Designing a minibinder against mosquito D7R3

The target is D7R3, a short form salivary protein from Anopheles gambiae. The site spans several helices and loops, mixing acidic side chains with hydrophobic patches.

Target sequence: RQEETVEECERNIPASLKGRVCELRQYTPVQGKDMDSHMQCVLEVLGFVEDNGELVFQELLGVLKMVDPDGDHASSMKKCNAEAEKVDTSSKANTFYTCFLGTSSAQAFKYAVDYVELLRAGKLDMGTTFNAGQVSALMKQIDDGLCN

Starting binder, 72 residues: VSFADLTEEEKEARREDRRQFRRRLAQALIDIIRENYPGNEELQAIADFLEANPDLSLGAIFALQQLVERLR

Structure prediction before any mutation:
Amino acid sequence: RQEETVEECERNIPASLKGRVCELRQYTPVQGKDMDSHMQCVLEVLGFVEDNGELVFQELLGVLKMVDPDGDHASSMKKCNAEAEKVDTSSKANTFYTCFLGTSSAQAFKYAVDYVELLRAGKLDMGTTFNAGQVSALMKQIDDGLCN
Amino acid sequence: VSFADLTEEEKEARREDRRQFRRRLAQALIDIIRENYPGNEELQAIADFLEANPDLSLGAIFALQQLVERLR
Repeated sequence: RQEETVEECERNIPASLKGRVCELRQYTPVQGKDMDSHMQCVLEVLGFVEDNGELVFQELLGVLKMVDPDGDHASSMKKCNAEAEKVDTSSKANTFYTCFLGTSSAQAFKYAVDYVELLRAGKLDMGTTFNAGQVSALMKQIDDGLCN
Repeated sequence: VSFADLTEEEKEARREDRRQFRRRLAQALIDIIRENYPGNEELQAIADFLEANPDLSLGAIFALQQLVERLR
């Protein structure tokens, strides 16, 4: 059985976003209900939000600490989770995502998302230790093949 | 079927998929330890812990992966 992946979310992306997958892969925030639906899919398959949009705090914090042990990620997460708590269930994931990309944890978050997706998609062997150069090089190779 | 229209059965299948991902990740770490470090008692204890605790969070598994890197 094929695993649920960010790539699967992209294959099912709402029609209004279909021409923008490569832009979204660069972590460009987008507003709207179609983006809300897409980001719910993305963050849920990575294990960072539940099916109701609620942040799985310890899951994301654990990955952030692994990719950037010196950052104060808990504070950034609490700030953006407070923003997400104010909005409708369907918008929580995208609200957190957009907020978090504006924090000092943004780069660590991009690494965390990339690394977990590479493992889930079978593009990085299970048990491979996080390495920013390796993850960046693999993502560039994948994106060049997909977007060019 | 849009993402917002998932049945409770489809939602549970997604949860099970995420659980299986974590179990495969843990198993890969166990296999690395058992195959490459059979005489290292500290690393074997980590593998034993992973086997005894099949439902660890992703963060916990990665923390143990980092510990293995420090101890190997």

All structures and binding effects here are computed rather than measured, and may be mistaken. Each variant edits the current lead, initially the starting binder. Residues belong to the binder unless marked as the target's.

Problem 1. Would you expect F to R at position 21, L to S at 25 and F to L at 62 to loosen the binder's hold? Solution. Yes, the predicted hold loosens greatly, and the edits are dropped. In the lead, F21 and L25 share target M126, while F21 and F62 share target L119. The variant cannot be placed reliably, so loss of this hydrophobic packing is only an inferred cause.

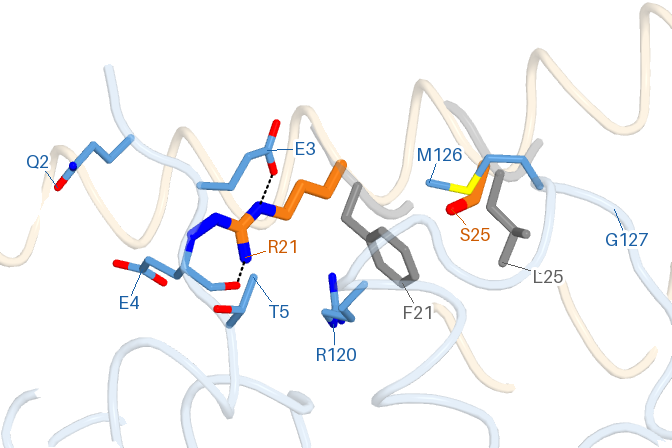
F to R at 21 and L to S at 25 near target E3, R120 and M126, with old side chains gray, new ones orange and target residues blue. Dashes in these pictures mark polar contacts in a single prediction; some don't hold up in repeat predictions, and the text doesn't count them.

Problem 2. Would adopting F to Y at position 3 and D to R at 17 improve the current lead? Solution. No, the predicted change is lateral, and the lead stays. Residue 3 moves from target Q40, C41 and E44 to target D51, N52 and T89. Residue 17 trades a salt bridge with target R120 for one with target E4, but approaches the like charge of target R1. These exchanges may balance.

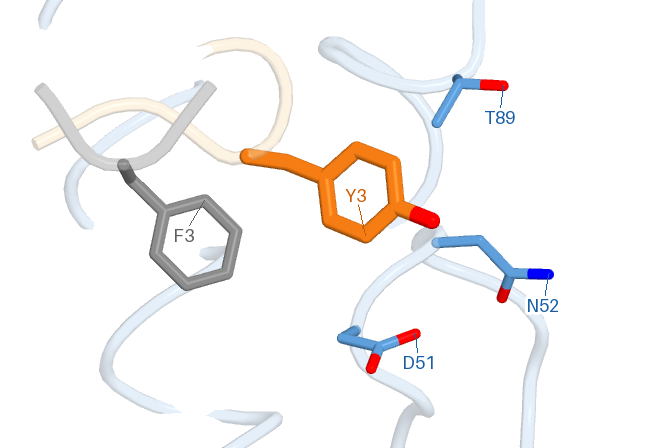
F to Y at 3 near target D51, N52 and T89, with the old binder overlaid on the new pose.

Problem 3. Do F to P at position 3, A to L at 4 and D to N at 17 bring a gain in affinity? Solution. Yes, predicted affinity improves slightly, and this becomes the current lead. L4 reaches target S90, where alanine had no steady partner. Neutral N17 hydrogen bonds to target R120 in place of the salt bridge, and P3 keeps target Q40 and C41 but loses target E44. No single edit can be credited.

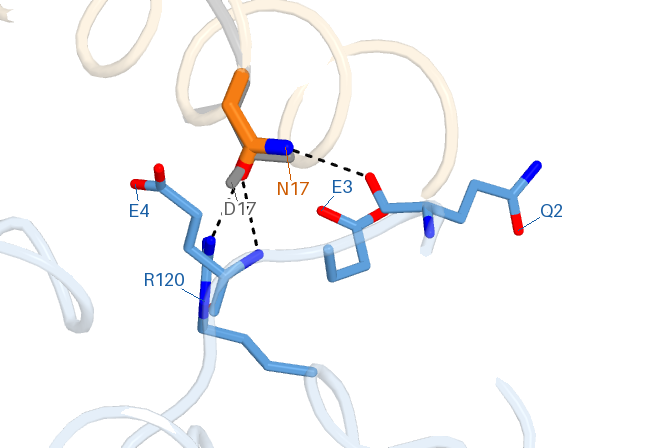
D to N at 17 near target Q2, E4 and R120.

Problem 4. Is binding worse or better with F to R at position 21, F to L at 62 and E to D at 69? Solution. Far worse, by prediction, so the lead stays. No reliable bound arrangement emerges. The lead's two phenyl rings cover target residues including M66, Y115, L119 and M126, a surface that charged arginine and smaller leucine probably fit poorly. Shortening E69 could also cost its hydrogen bond to target T129.

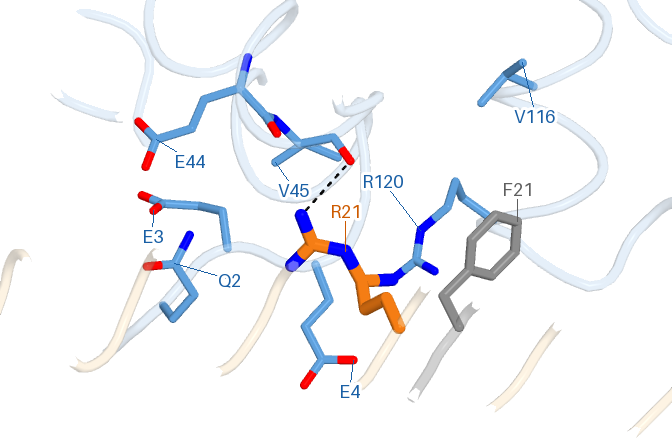
F to R at 21 near target E3, V116 and R120.

Problem 5. Rank the variant with P to F at position 3 and L to M at 58 against the current lead: which binds more strongly? Solution. The variant is predicted to be slightly stronger and takes the lead. Flexible M58 exchanges target V63 for target F48, keeping target V116 and a backbone hydrogen bond to target E59. F3 holds target C41 but loses target Q40. The new packing may help, though neither edit is isolated.

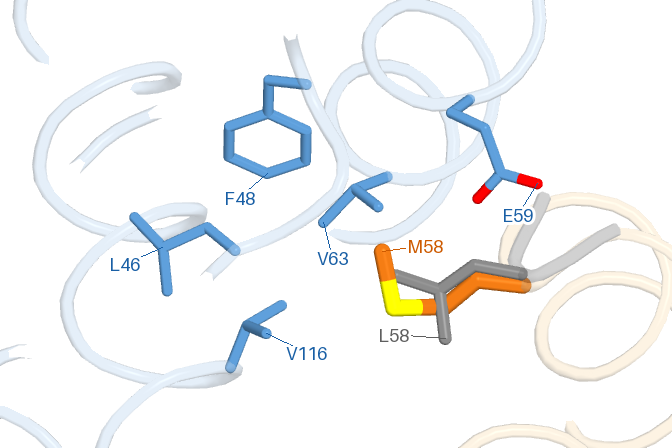
L to M at 58 near target F48, E59, V63 and V116.

Problem 6. What is the likely effect of R to H at position 14, L to F at 25 and F to L at 62? Solution. A predicted loss in binding, so the lead stays. H14 lacks arginine's salt bridges to target E4 and E44, and L62 no longer reaches target Y115 or L119. M58 also loses its packing. F25 touches more of the target than leucine does, apparently without compensating.

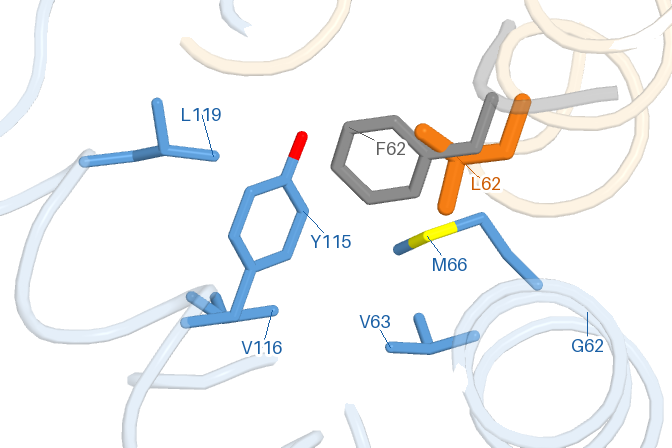
F to L at 62 near target V63, M66, Y115 and L119.

Problem 7. Would you expect F to W at position 21, M to R at 58 and E to Q at 69 to loosen the hold? Solution. Yes, the modelled hold loosens greatly, and the variant is set aside. W21 and Q69 keep their predecessors' partners, and R58 even adds a salt bridge to target E59, so the contacts do not explain the loss. Crowding at 21, or burying a charge beside target F48 and V116, might contribute.

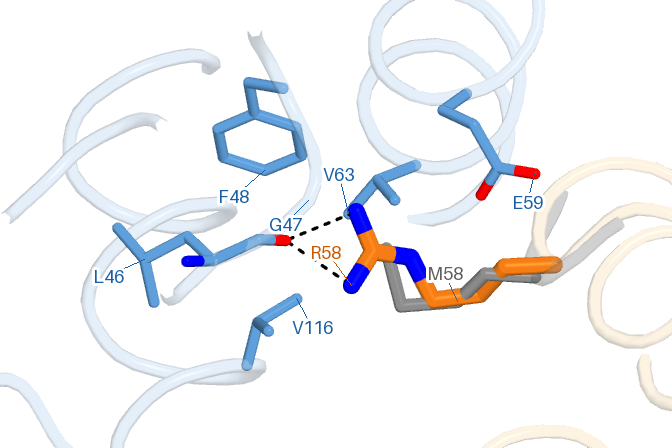
M to R at 58 near target L46, F48, E59 and V116.

Problem 8. Would switching to the variant with S to D at position 2, N to D at 17 and R to A at 72 improve binding? Solution. No, it is a sideways move in the prediction, and the lead stands. D2 and D17 form salt bridges with target K33 and R120, but D2 sits near negative target D34 and L4 leaves target S90. Gains and losses may cancel. Residue 72 has no steady partner either way.

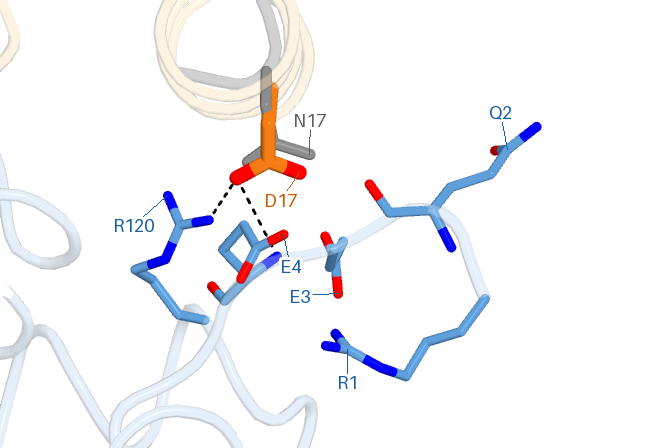
N to D at 17 near target E3, E4 and R120.

Problem 9. Do L to F at position 6, G to A at 59 and R to K at 72 raise affinity? Solution. Yes, computed affinity improves, and all three edits carry forward. Where glycine only grazes the surface, A59 rests against target E59 and G62, with a backbone hydrogen bond to the former. Alanine also favors helices. F6 merely brushes target R1 and K72 has no steady partner, making A59 the likeliest contributor, though it is not tested alone.

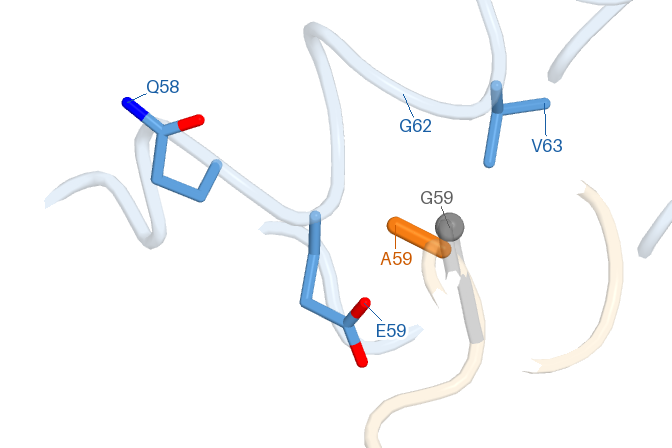
G to A at 59 near target E59, G62 and V63.

Problem 10. Is binding worse or better with F to Y at position 3, M to L at 58 and Q to L at 66? Solution. Neither; predicted binding is about the same, and the lead stays. Y3 adds hydrogen bonds to target S37 and E44, perhaps offset by Q65 losing its bond to target Y115. L58 shifts from target F48 and V116 to target V63, while L66, like glutamine, lies against target M66.

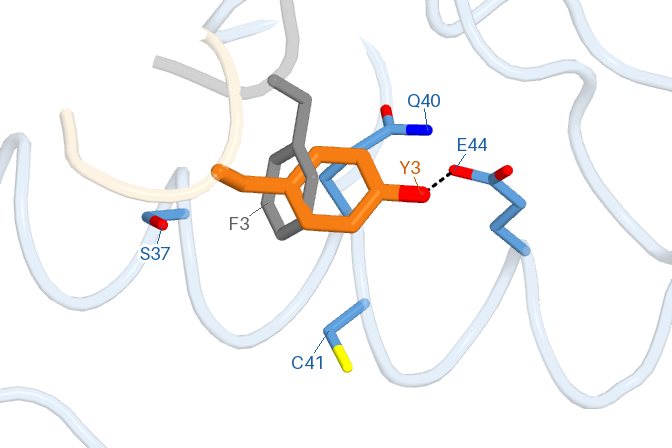
F to Y at 3 near target S37, Q40, C41 and E44.

Problem 11. Which binds more strongly, the current lead or the variant with F to T at position 3, E to W at 10 and R to G at 14? Solution. Neither; they are predicted to be about equivalent, so the lead is kept. T3 loses target Q40, W10 finds no steady partner, and G14 gives up salt bridges to target E3 and E44. Those contacts may be dispensable, or N17's new bonds to the target's backbone may compensate.

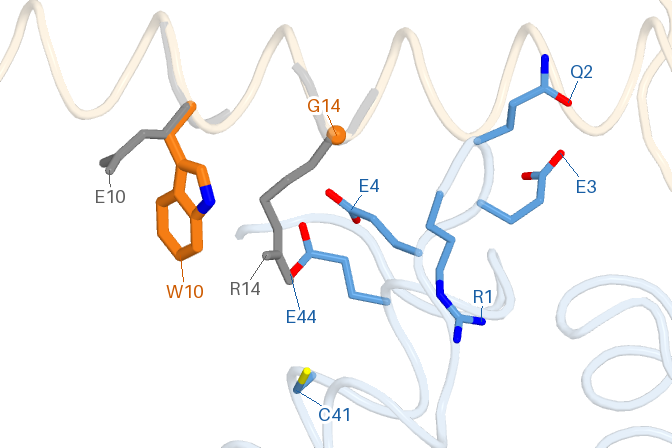
R to G at 14 and E to W at 10 near target R1, E3, E4 and E44.

Problem 12. What is the likely effect of F to N at position 3, R to V at 14 and F to M at 62? Solution. A slight predicted loss, leaving the lead in place. M62 keeps target M66 and Y115 but misses target V63 and L119, suggesting that a broad ring fills this patch better. Salt bridges from positions 14 and 18 to target E44 also vanish, while N3 gains hydrogen bonds, so the cause is uncertain.

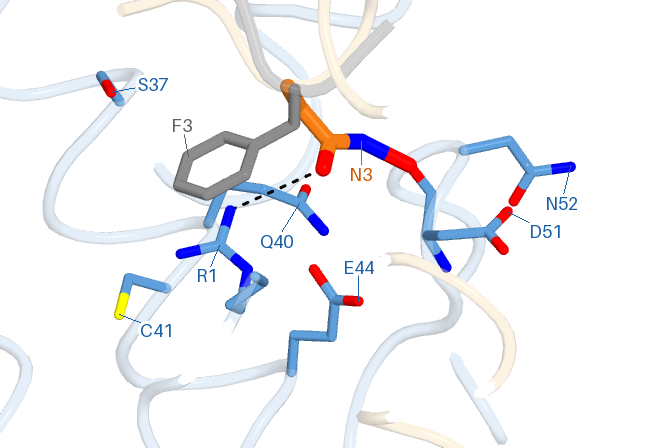
F to N at 3 near target R1, Q40 and D51.

Problem 13. Would you expect E to P at position 8, M to L at 58 and Q to E at 66 to loosen the hold? Solution. No, the predicted hold is essentially unchanged, and the lead remains. Residue 8 has no steady contact before or after, and E66 still meets target M66. L58 loses target F48 but retains target V116 and the backbone bond to target E59, which apparently suffices.

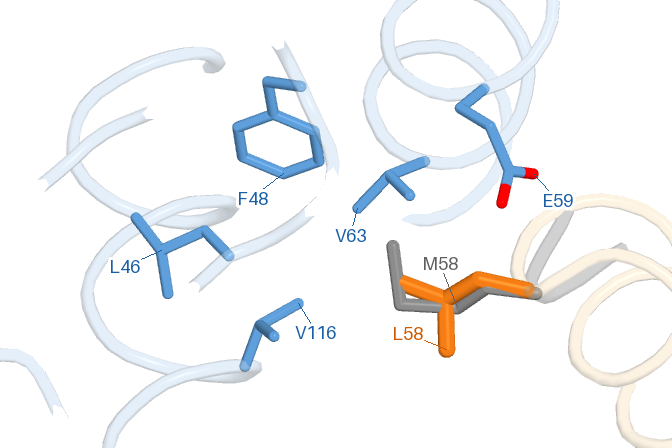
M to L at 58 near target F48, E59 and V116.

Problem 14. Would adopting A to W at position 28 and E to S at 69 improve the current lead? Solution. No, it is a predicted setback and is dropped. W28 touches only target M126, as alanine does, so its bulk adds no partner. The short S69 loses the hydrogen bond to target T129. Either edit could be responsible.

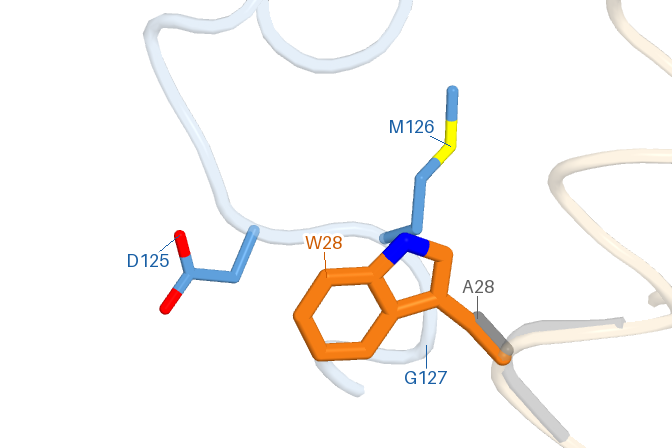
A to W at 28 near target D125, M126 and G127.

Problem 15. Do N to D at position 17, S to P at 57 and Q to M at 65 increase affinity? Solution. No, modelled affinity hardly changes, and the lead stays. D17 forms a salt bridge with target R120, seemingly worth no more than asparagine's hydrogen bond. M65 exchanges a hydrogen bond to target Y115 for packing against target G127 and T129. Residue 57 only skims target E59 in either form.

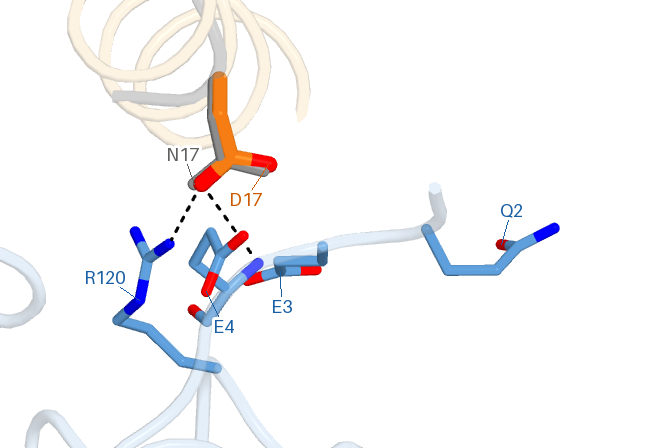
N to D at 17 near target Q2, E3, E4 and R120.

Problem 16. Is binding worse or better with F to E at position 21, R to S at 24 and E to L at 69? Solution. Predicted binding is far worse, and the lead stays. The binder shifts, and positions 21 and 24 both let go of target M126. E21 pairs with target R120 but abandons target L119, while L69 replaces its hydrogen bond to target T129 with packing. A salt bridge probably cannot replace the ring's hydrophobic burial.

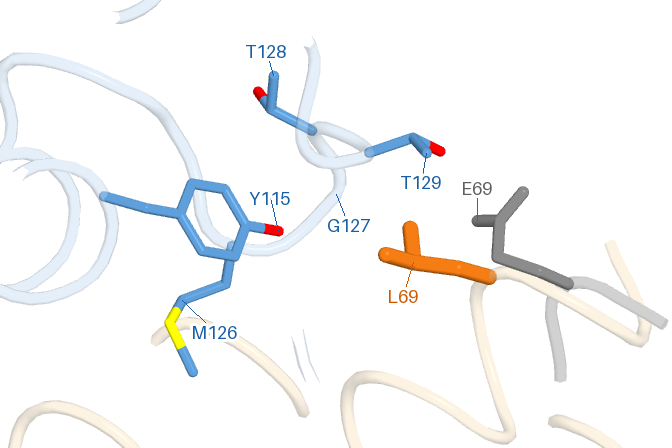
E to L at 69 near target G127, T128 and T129.

The best design overall is variant 9, predicted to bind far better than the start, with a confidently modelled interface. It differs from the start by L4, F6, N17, M58, A59 and K72.

Final sequence: VSFLDFTEEEKEARRENRRQFRRRLAQALIDIIRENYPGNEELQAIADFLEANPDLSMAAIFALQQLVERLK

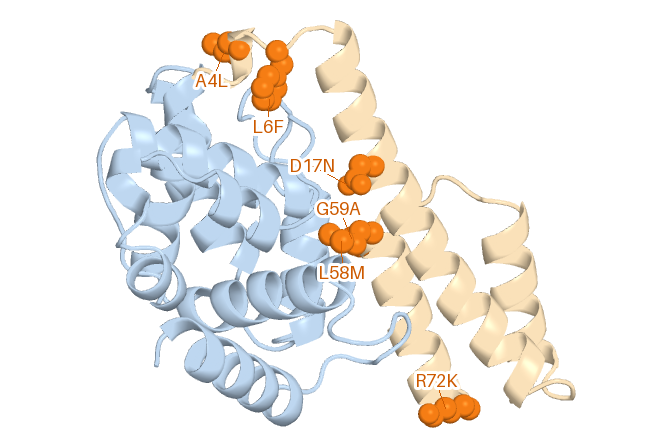
The final complex, with the target pale blue, the binder pale orange and side chains changed from the start as orange spheres.

The predictions favor a hydrophobic center: F21 against target L119, R120 and M126, and F62 against target V63, M66, Y115 and L119. Beside it they favor methionine or leucine at 58 and alanine at 59, and they support keeping L25 and A28 on target M126. At the polar edge, asparagine or aspartate at 17 suits target R120, and E69 reaches target T129. Positions 3, 66 and 72 appear tolerant.

Because edits come in groups, these preferences are inferences. Still, every large predicted loss includes a replacement of F21, and every variant replacing F62 or E69 falls behind. The predictions argue against charge at 21 or 58, a smaller side chain at 62, and giving up central packing for an extra salt bridge.